Researcher: The target is a cyclic nucleotide-binding domain-containing protein from Flavobacteriaceae: MYPVLRRHIESIITLTDAEFDEFVSILSVEKFRKDDFIIRQGDLVTKEYYVLEGCIQAYHTSESGDRSVLQFAIEDWWISDFTAFYNETTASLNVRCIEDSVVLGLQKAHLEEFYNRVPKFERFFRIKVTRAFLSLKSRVLSGIDKSGKERYLDFCNSYPNIEKRVPNYQIASYLGIQPQSLSRIRKALHSQV

The starting nanobody, numbered sequentially, is: EVQVVESGGGLVQPGGSLRLSCAASGFTFSISKASIAWYRQAPGNQHERVAIIDPGGNTDYRDSVKGRFTISRDNAKNTGYLQMNSLKSEDTAVYYCATILVPIWNPTGNLFYWGQGTQVTVSS

Co-folded model of the target and the binder:
């Protein structure tokens, strides 16, 4: 059950069948329609989510109504308001489906108890968090050092086929470029092929 | 785009050796940032991970192959290797190489790039 999830975890740690089954036992299947909220700003956040099917965004809406997209997630990816999840604060992000989505929910309390049964999962989640920190630093530096075209190419390499699943303006928001500039970049890359 | 191609499979007698190669191309960055893993599938069985080497050179092996198989990498050539010694009939399978990248812009997922597989047959 869940062979893609198992390969995801086994890229970092080695699992027996019993250890993997123990992890699956603390997951819950949750289904959402397009445009549904998984998390709303202000919610208490108790879970993070693994995407089985679909496409999901995490974004912040300011008091003035401005939206800033912080993350996308497609199949085989995790998403939540991780600050709220780990710090036990209320959500500062909306986590909302771009497509009909099926996810696996993981409660923090169940995960903490699970570590006592299968301690190697602490290494798995530690490495994931370390990679998130490095990724955030790389994204900041990319905004300083790279052109919009370079950032778009890096994005497409990180999110296979995402350009077909997400509206142009949301991608532009995520990359920190104007939607018109992104449209020109996409047209230029298409004609170069 | 990214391509992964295995080679080095074949027919060998029990106790023999083979060296599998995993050539990767089409990366926009060095393979040095990827993990390289070997999986195998025998008829009627699920895929099982045989060996993995991470970007730092740390390795891990399935218990049934420890001491007999050695995974290595040559980042300059964008190539991984699986040295298989003391082969047994139960090692007969199609062997697949995977290169595993962490997306720079969102590290909560993995990108798996698989080869087509290479047959290893150990026949007494």
């Amino acid at each position: 059950m869940y062979p893609v999830l198992r390969r995801h975890i086994e890229s970092i740690i080695t699992l027996t069948d019993a250890e993997f089954d123990e992890f699956v036992s603390i997951l819950s299947v949750e289904k959402f329609r397009k445009d549904d909220f998984i998390i709303r700003q202000g919610d208490l956040v108790t879970k993070e989510y693994y995407v089985l099917e679909g496409c999901i965004q995490a974004y912040h809406t300011s008091e003035s109504g401005d939206r800033s997209v912080l993350q996308f997630a497609i199949e085989d990816w995790w998403i939540s308001d991780f600050t709220a999840f780990y710090n036990e604060t209320t959500a500062s992000l909306n986590v909302r489906c771009i497509e009909d989505s099926v996810v696996l929910g993981l409660q923090k309390a169940h995960l903490e108890e699970f570590y006592n049964r299968v301690p190697k999962f602490e290494r798995f989640f530690r490495i994931k968090v370390t990679r998130a920190f490095l990724s955030l630093k790389s994204r900041v530096l990319s905004g300083i050092d790279k052109s919009g075209k370079e950032r778009y190419l890096d994005f497409c390499n990180s999110y296979p086929n995402i350009e077909k699943r997400v509206p142009n303006y949301q991608i532009a928001s995520y990359l920190g470029i104007q939607p018109q500039s992104l449209s020109r970049i996409r047209k230029a890359l298409h004609s170069q092929v | 785009e990214v391509q992964v191609v295995e080679s080095g499979g074949g027919l060998v007698q029990p106790g023999g050796s083979l060296r599998l190669s995993c050539a990767a191309s089409g990366f926009t960055f060095s393979i040095s940032k990827a993990s390289i893993a070997w999986y195998r599938q025998a008829p009627g069985n699920q895929h099982e991970r045989v060996a993995i080497i991470d970007p730092g050179g740390n390795t891990d092996y399935r218990d049934s192959v420890k001491g007999r198989f050695t995974i290595s990498r040559d980042n300059a050539k964008n190539t991984g290797y699986l040295q298989m010694n003391s082969l047994k009939s139960e090692d007969t399978a199609v062997y697949y190489c995977a290169t595993i990248l962490v997306p720079i812009w969102n590290p909560t997922g993995n990108l798996f790039y698989w080869g087509q597989g290479t047959q290893v047959t150990v026949s007494s």

Modeller: All structures and binding effects here are computed predictions, not experimental measurements.

Researcher: In the binder's CDR3, Pro107 rests against the target's Arg131, Ala132 and Ser135. What does Pro107 to Ala do?

Modeller: The predicted effect is positive, and this becomes the working design. Ala107 still touches Arg131, and its backbone hydrogen-bonds to Ser135, while binder Ile104 loses its bond there. Alanine has the backbone NH that proline lacks, which may suit this target helix.

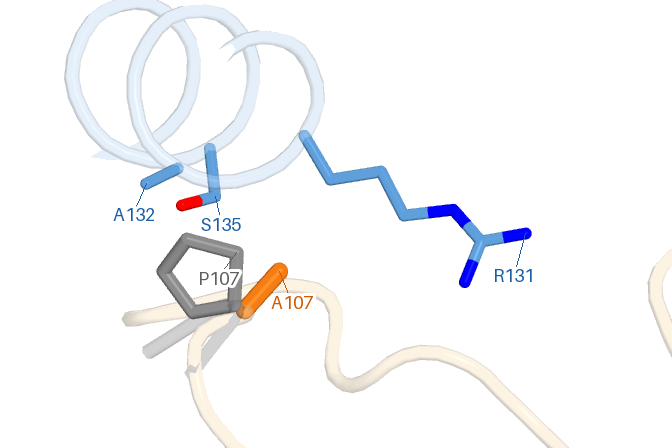
Pro107 to Ala, with the old side chain gray, the new one orange, and target Arg131, Ala132 and Ser135 blue. Throughout, dashed lines are the polar contacts of just the one model drawn; some don't hold up in repeat predictions, and the text doesn't count them.

Researcher: Binder Asn106 hydrogen-bonds to target Gln71, Phe72, Ser135 and Tyr159, and Thr108 to Gln71, Trp78 and Lys128. What about Asn106 to Asp with Thr108 to Asn?

Modeller: Together they have a positive predicted effect, and both are kept. Asp106 bonds to target Gln71, Trp77 and Tyr159, while Asn108 retains backbone pairing with Trp78 and packing against Trp78 and Phe82. A carboxylate plausibly suits the hydrogen-bond donors around position 106, but neither mutation can be credited alone.

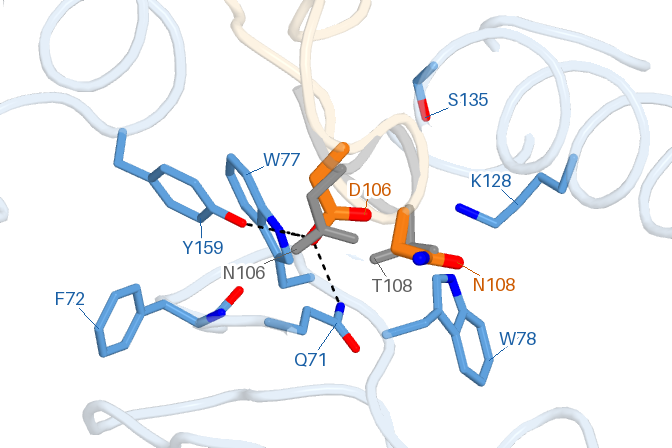
Asn106 to Asp and Thr108 to Asn, with target Gln71, Trp77, Trp78 and Tyr159.

Researcher: Binder Trp105 lies against target Arg139, Ser142, Arg151, Asp154, Tyr174 and Leu175, while Gly109 grazes His8, Asp76 and Trp77. How does Trp105 to Thr with Gly109 to Ser fare?

Modeller: The predicted effect is strongly negative, so the working design stands. The variant cannot be placed reliably on the target. Lost tryptophan packing or crowding at position 109 could be responsible.

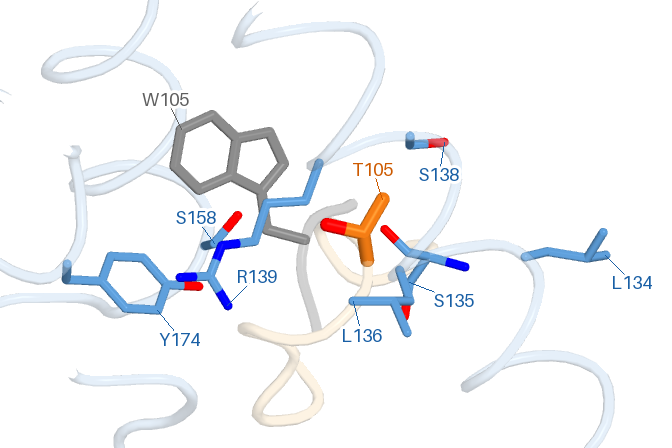
Trp105 to Thr, overlaid on the earlier pose, with target Ser135, Arg139 and Tyr174.

Researcher: And binder Ala107 to Glu, where alanine contacts target Arg131 and Ser135?

Modeller: This is dropped, with a strongly negative predicted effect. No dependable pose emerges, so I can only infer that a long, charged side chain fits poorly here.

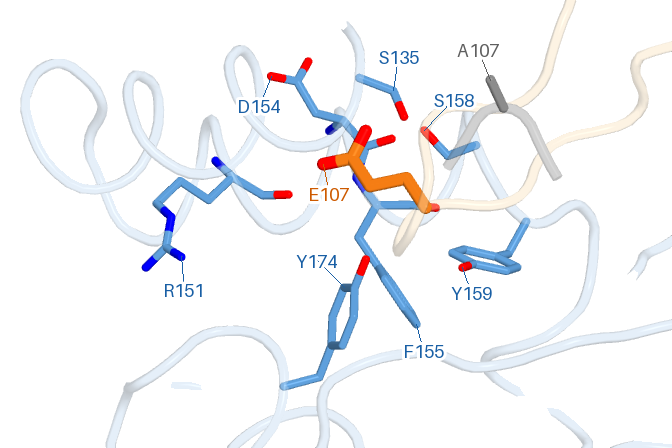
Ala107 to Glu, overlaid on the earlier pose, with target Ser135, Asp154 and Tyr174.

Researcher: Binder Asn110 hydrogen-bonds to target Ser11 and the backbone of His8. What follows from Asn110 to Asp?

Modeller: The predicted effect is positive, and Asp110 joins the working design. It bonds to His8 and forms a salt bridge with target Lys128, a likely source of the gain. The framework adjusts too: binder Tyr39 and Gln46 gain bonds to the target's N-terminal helix, while Arg49 and Asp60 lose theirs to target Thr14.

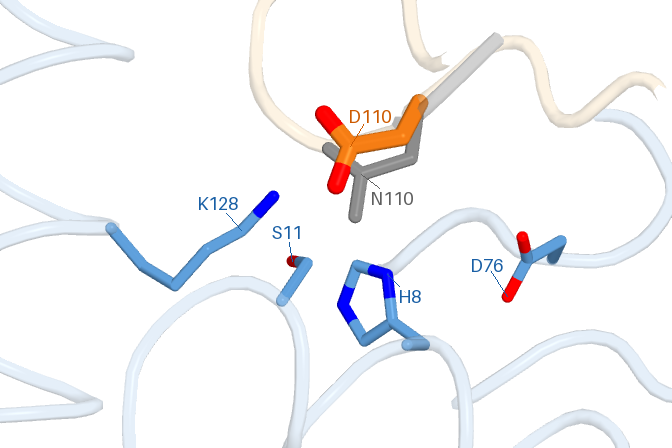
Asn110 to Asp, with target His8, Ser11, Asp76 and Lys128.

Researcher: Binder Thr28, in CDR1, bonds to target Asn157, and Asn108 sits against Trp78 and Phe82. What about Thr28 to Tyr with Asn108 to Ile?

Modeller: The pair's predicted effect is negative, and neither is kept. Tyr28 only brushes the target. Ile108 preserves the old contacts and adds target Ala132, but binder Asp106 loses its bonds to Gln71 and Trp77. Either mutation could carry the cost.

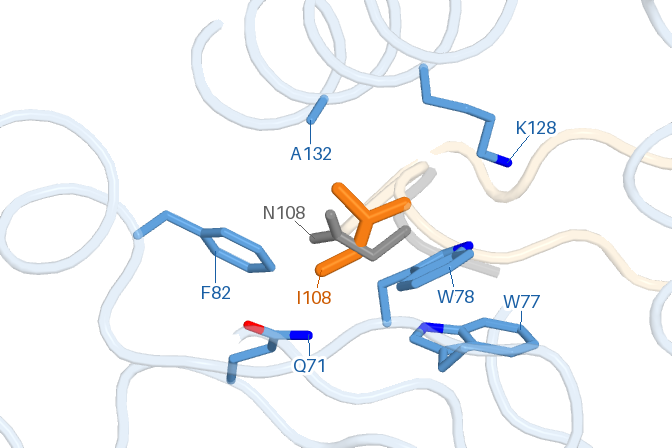
Asn108 to Ile, with target Trp78, Phe82 and Ala132.

Researcher: Binder Pro103 leans on target Trp77 and Ser158. What happens with Pro103 to Lys?

Modeller: The predicted effect is strongly negative, so proline stays. Lysine touches the same residues, but binder Asp106 loses its bonds to target Gln71 and Trp77, and Ala107 its bond to Lys128. Proline's rigidity may help shape the loop.

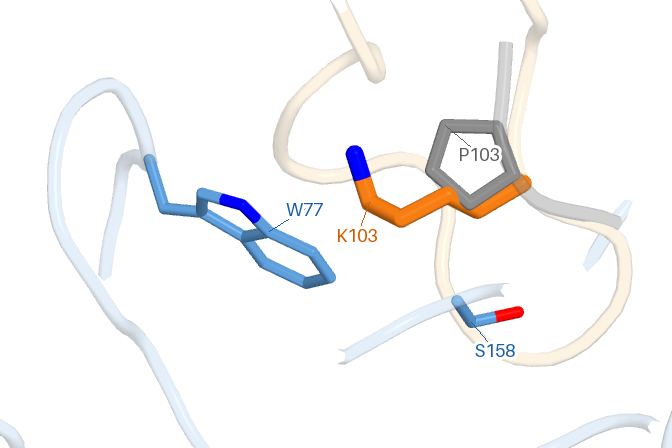
Pro103 to Lys, with target Trp77 and Ser158.

Researcher: And Pro103 to Ala, beside those same target residues?

Modeller: It is set aside for a negative predicted effect, though a milder one than lysine's. Alanine keeps contact with Trp77 but not Ser158, and the same Asp106 bonds disappear. Both variants fit a role for the proline ring, with lysine's length or charge perhaps costing extra.

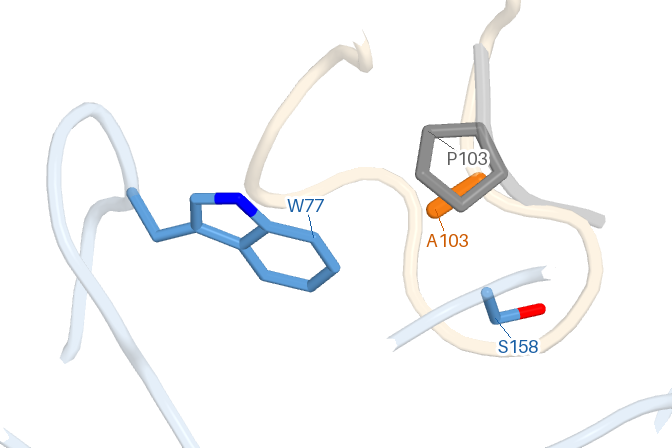
Pro103 to Ala, with target Trp77 and Ser158.

Researcher: Binder Gly109 now skims target Asp76, Trp77 and Lys128. What does Gly109 to Ile give?

Modeller: A strongly negative predicted effect, so glycine remains. Isoleucine presses against Trp77, while binder Pro103 loses that contact and Asp106 leaves target Gln71. The added bulk probably displaces the surrounding loop.

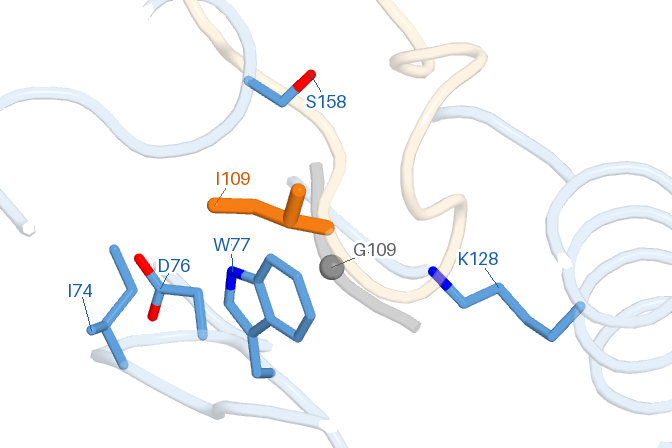
Gly109 to Ile, with target Asp76, Trp77 and Lys128.

Researcher: Binder Ile104 has only glancing contact with target Ser135, Ser138 and Ser158. What about Ile104 to Pro?

Modeller: The predicted effect is about neutral, and the mutation is not adopted. Proline meets target Asn157 and Ser158. Binder Asp106 trades its bonds with Gln71 and Trp77 for Ser135, Tyr174 and a salt bridge with Arg139. These changes may offset one another, so losing the original bonds is not always costly.

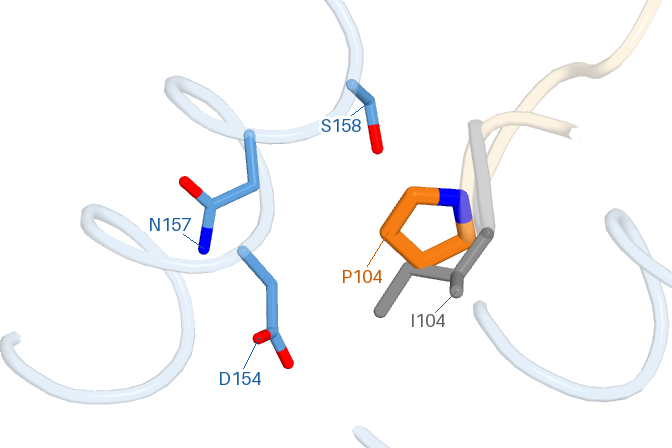
Ile104 to Pro, with target Asp154, Asn157 and Ser158.

Researcher: Binder Ile52, in CDR2, sits against target Ser11, which Ile100 in CDR3 just reaches. How does Ile52 to Val with Ile100 to Thr do?

Modeller: Their predicted effect is strongly negative, and both isoleucines stay. There is no trustworthy pose to explain it. Smaller or more polar side chains might weaken support for CDR3, but their shares cannot be separated.

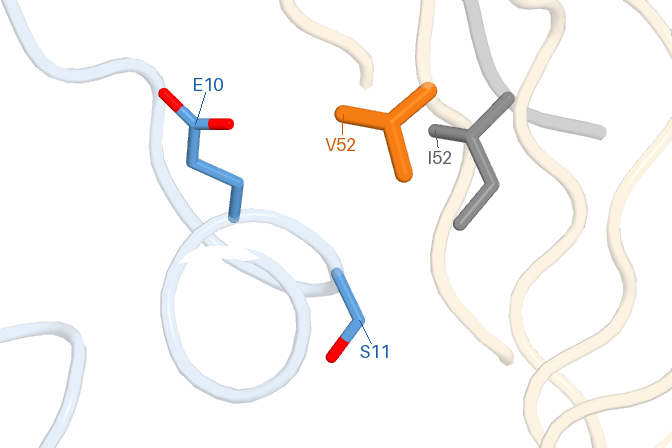
Ile52 to Val, with target Glu10 and Ser11.

Researcher: What about binder Trp105 to Asp? The tryptophan covers a broad target patch including Arg139, Asp154, Phe155 and Tyr174.

Modeller: The predicted effect is roughly neutral, and the working design keeps tryptophan. Aspartate touches Arg139 and hydrogen-bonds with target Phe155 and Ser158, despite the like charge of Asp154 nearby. Polar contacts may replace the lost packing. Since tryptophan appears replaceable, Gly109 to Ser becomes more suspect in the earlier pair, though threonine is not cleared.

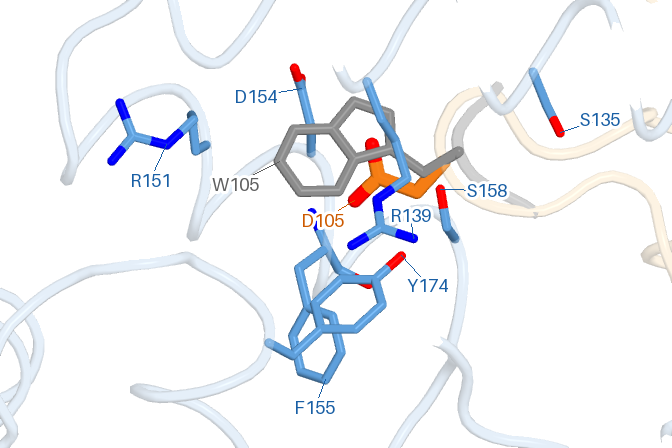
Trp105 to Asp, with target Arg139, Asp154, Phe155 and Ser158.

Researcher: Binder Leu111 contacts target Trp77 and Pro160, and Gly109 lightly meets Trp77. What comes of Gly109 to Ala with Leu111 to Phe?

Modeller: The predicted effect is strongly negative, and neither carries forward. Both new side chains touch Trp77, and Phe111 also reaches target Ser158, Tyr159 and Pro160. Binder Pro103 loses its packing with Trp77, and Asp106 its bond. Crowding there seems likely, from either mutation or both.

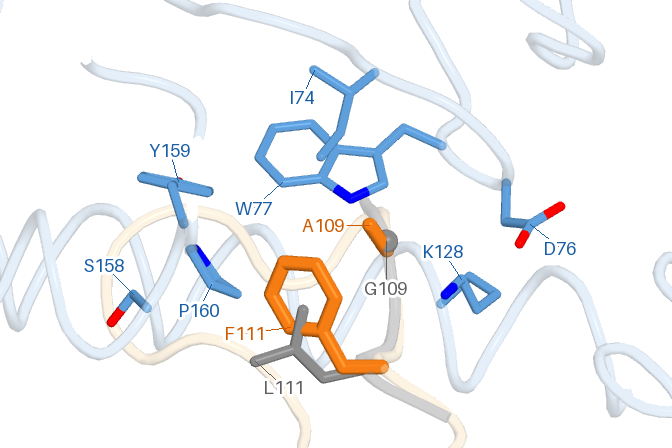
Gly109 to Ala and Leu111 to Phe, with target Trp77, Tyr159 and Pro160.

Researcher: Binder Ala107 now touches target Arg131 and bonds through its backbone to Lys128 and Ser135. What does Ala107 to Pro do in this setting?

Modeller: The reversal has a negative predicted effect, so alanine stays. Proline regains its original packing but lacks those backbone bonds, and binder Asp110 loses its salt bridge. This again suggests that backbone bonding matters here.

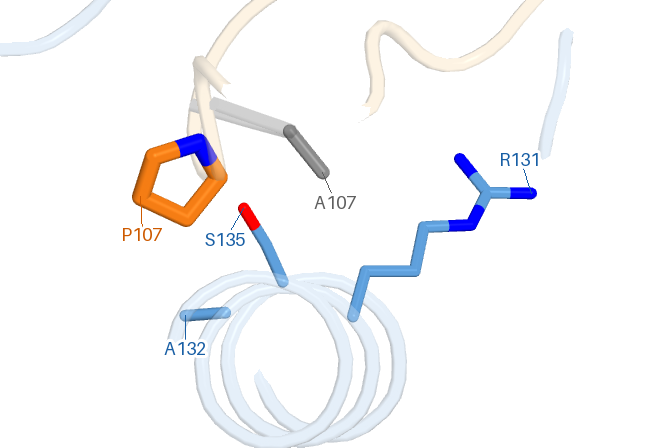
Ala107 to Pro, with target Arg131, Ala132 and Ser135.

Researcher: And binder Thr28 to His, where threonine bonds to target Asn157?

Modeller: The prediction is essentially unchanged, and threonine is retained. Histidine makes no lasting target contact, suggesting that the bond matters little. That points toward Ile108 in the earlier pair, although tyrosine may behave differently from histidine.

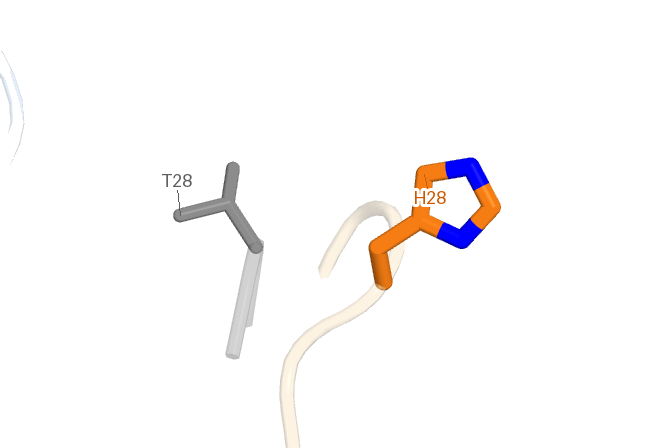
Thr28 to His, with the old binder overlaid on the new pose and no target residue near enough to draw.

Researcher: Which design is best overall?

Modeller: The one combining Asn106 to Asp, Pro107 to Ala, Thr108 to Asn and Asn110 to Asp. Against the start, the predicted effect is strongly positive, and the interface is modelled with confidence.

Its sequence is: EVQVVESGGGLVQPGGSLRLSCAASGFTFSISKASIAWYRQAPGNQHERVAIIDPGGNTDYRDSVKGRFTISRDNAKNTGYLQMNSLKSEDTAVYYCATILVPIWDANGDLFYWGQGTQVTVSS

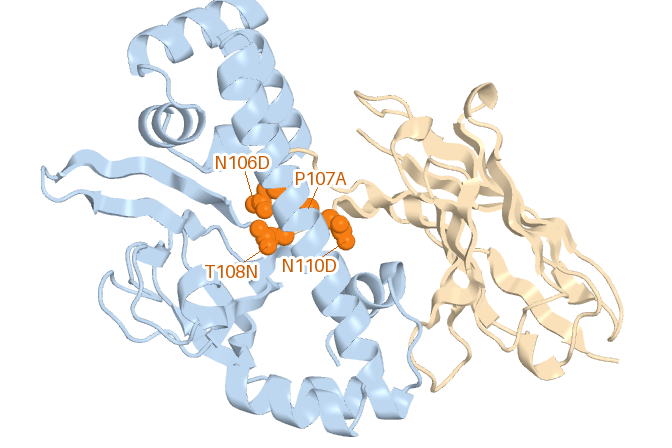
The final complex, with the target pale blue, the binder pale orange and the side chains that differ from the start as orange spheres.

Researcher: What does this target want from a binder?

Modeller: The predictions favor a CDR3 fitted closely around target Trp77 and Trp78. They favor binder Asp106 among hydrogen-bond donors, together with Asn108 against Trp78, plus a small Ala107 whose backbone is free to bond and an acidic Asp110 facing target Lys128. Binder Pro103 and Gly109 are best preserved, apparently for shape and clearance. Leu111, Ile52 and Ile100 are also safer unchanged, though that evidence comes from paired mutations. Framework residues add contacts along the target's N-terminal helix.

Binder position 105 accepts tryptophan or aspartate, 104 tolerates proline, and 28 tolerates histidine. The predictions argue against glutamate or proline at 107, replacing Pro103, and adding bulk beside target Trp77, especially at position 109.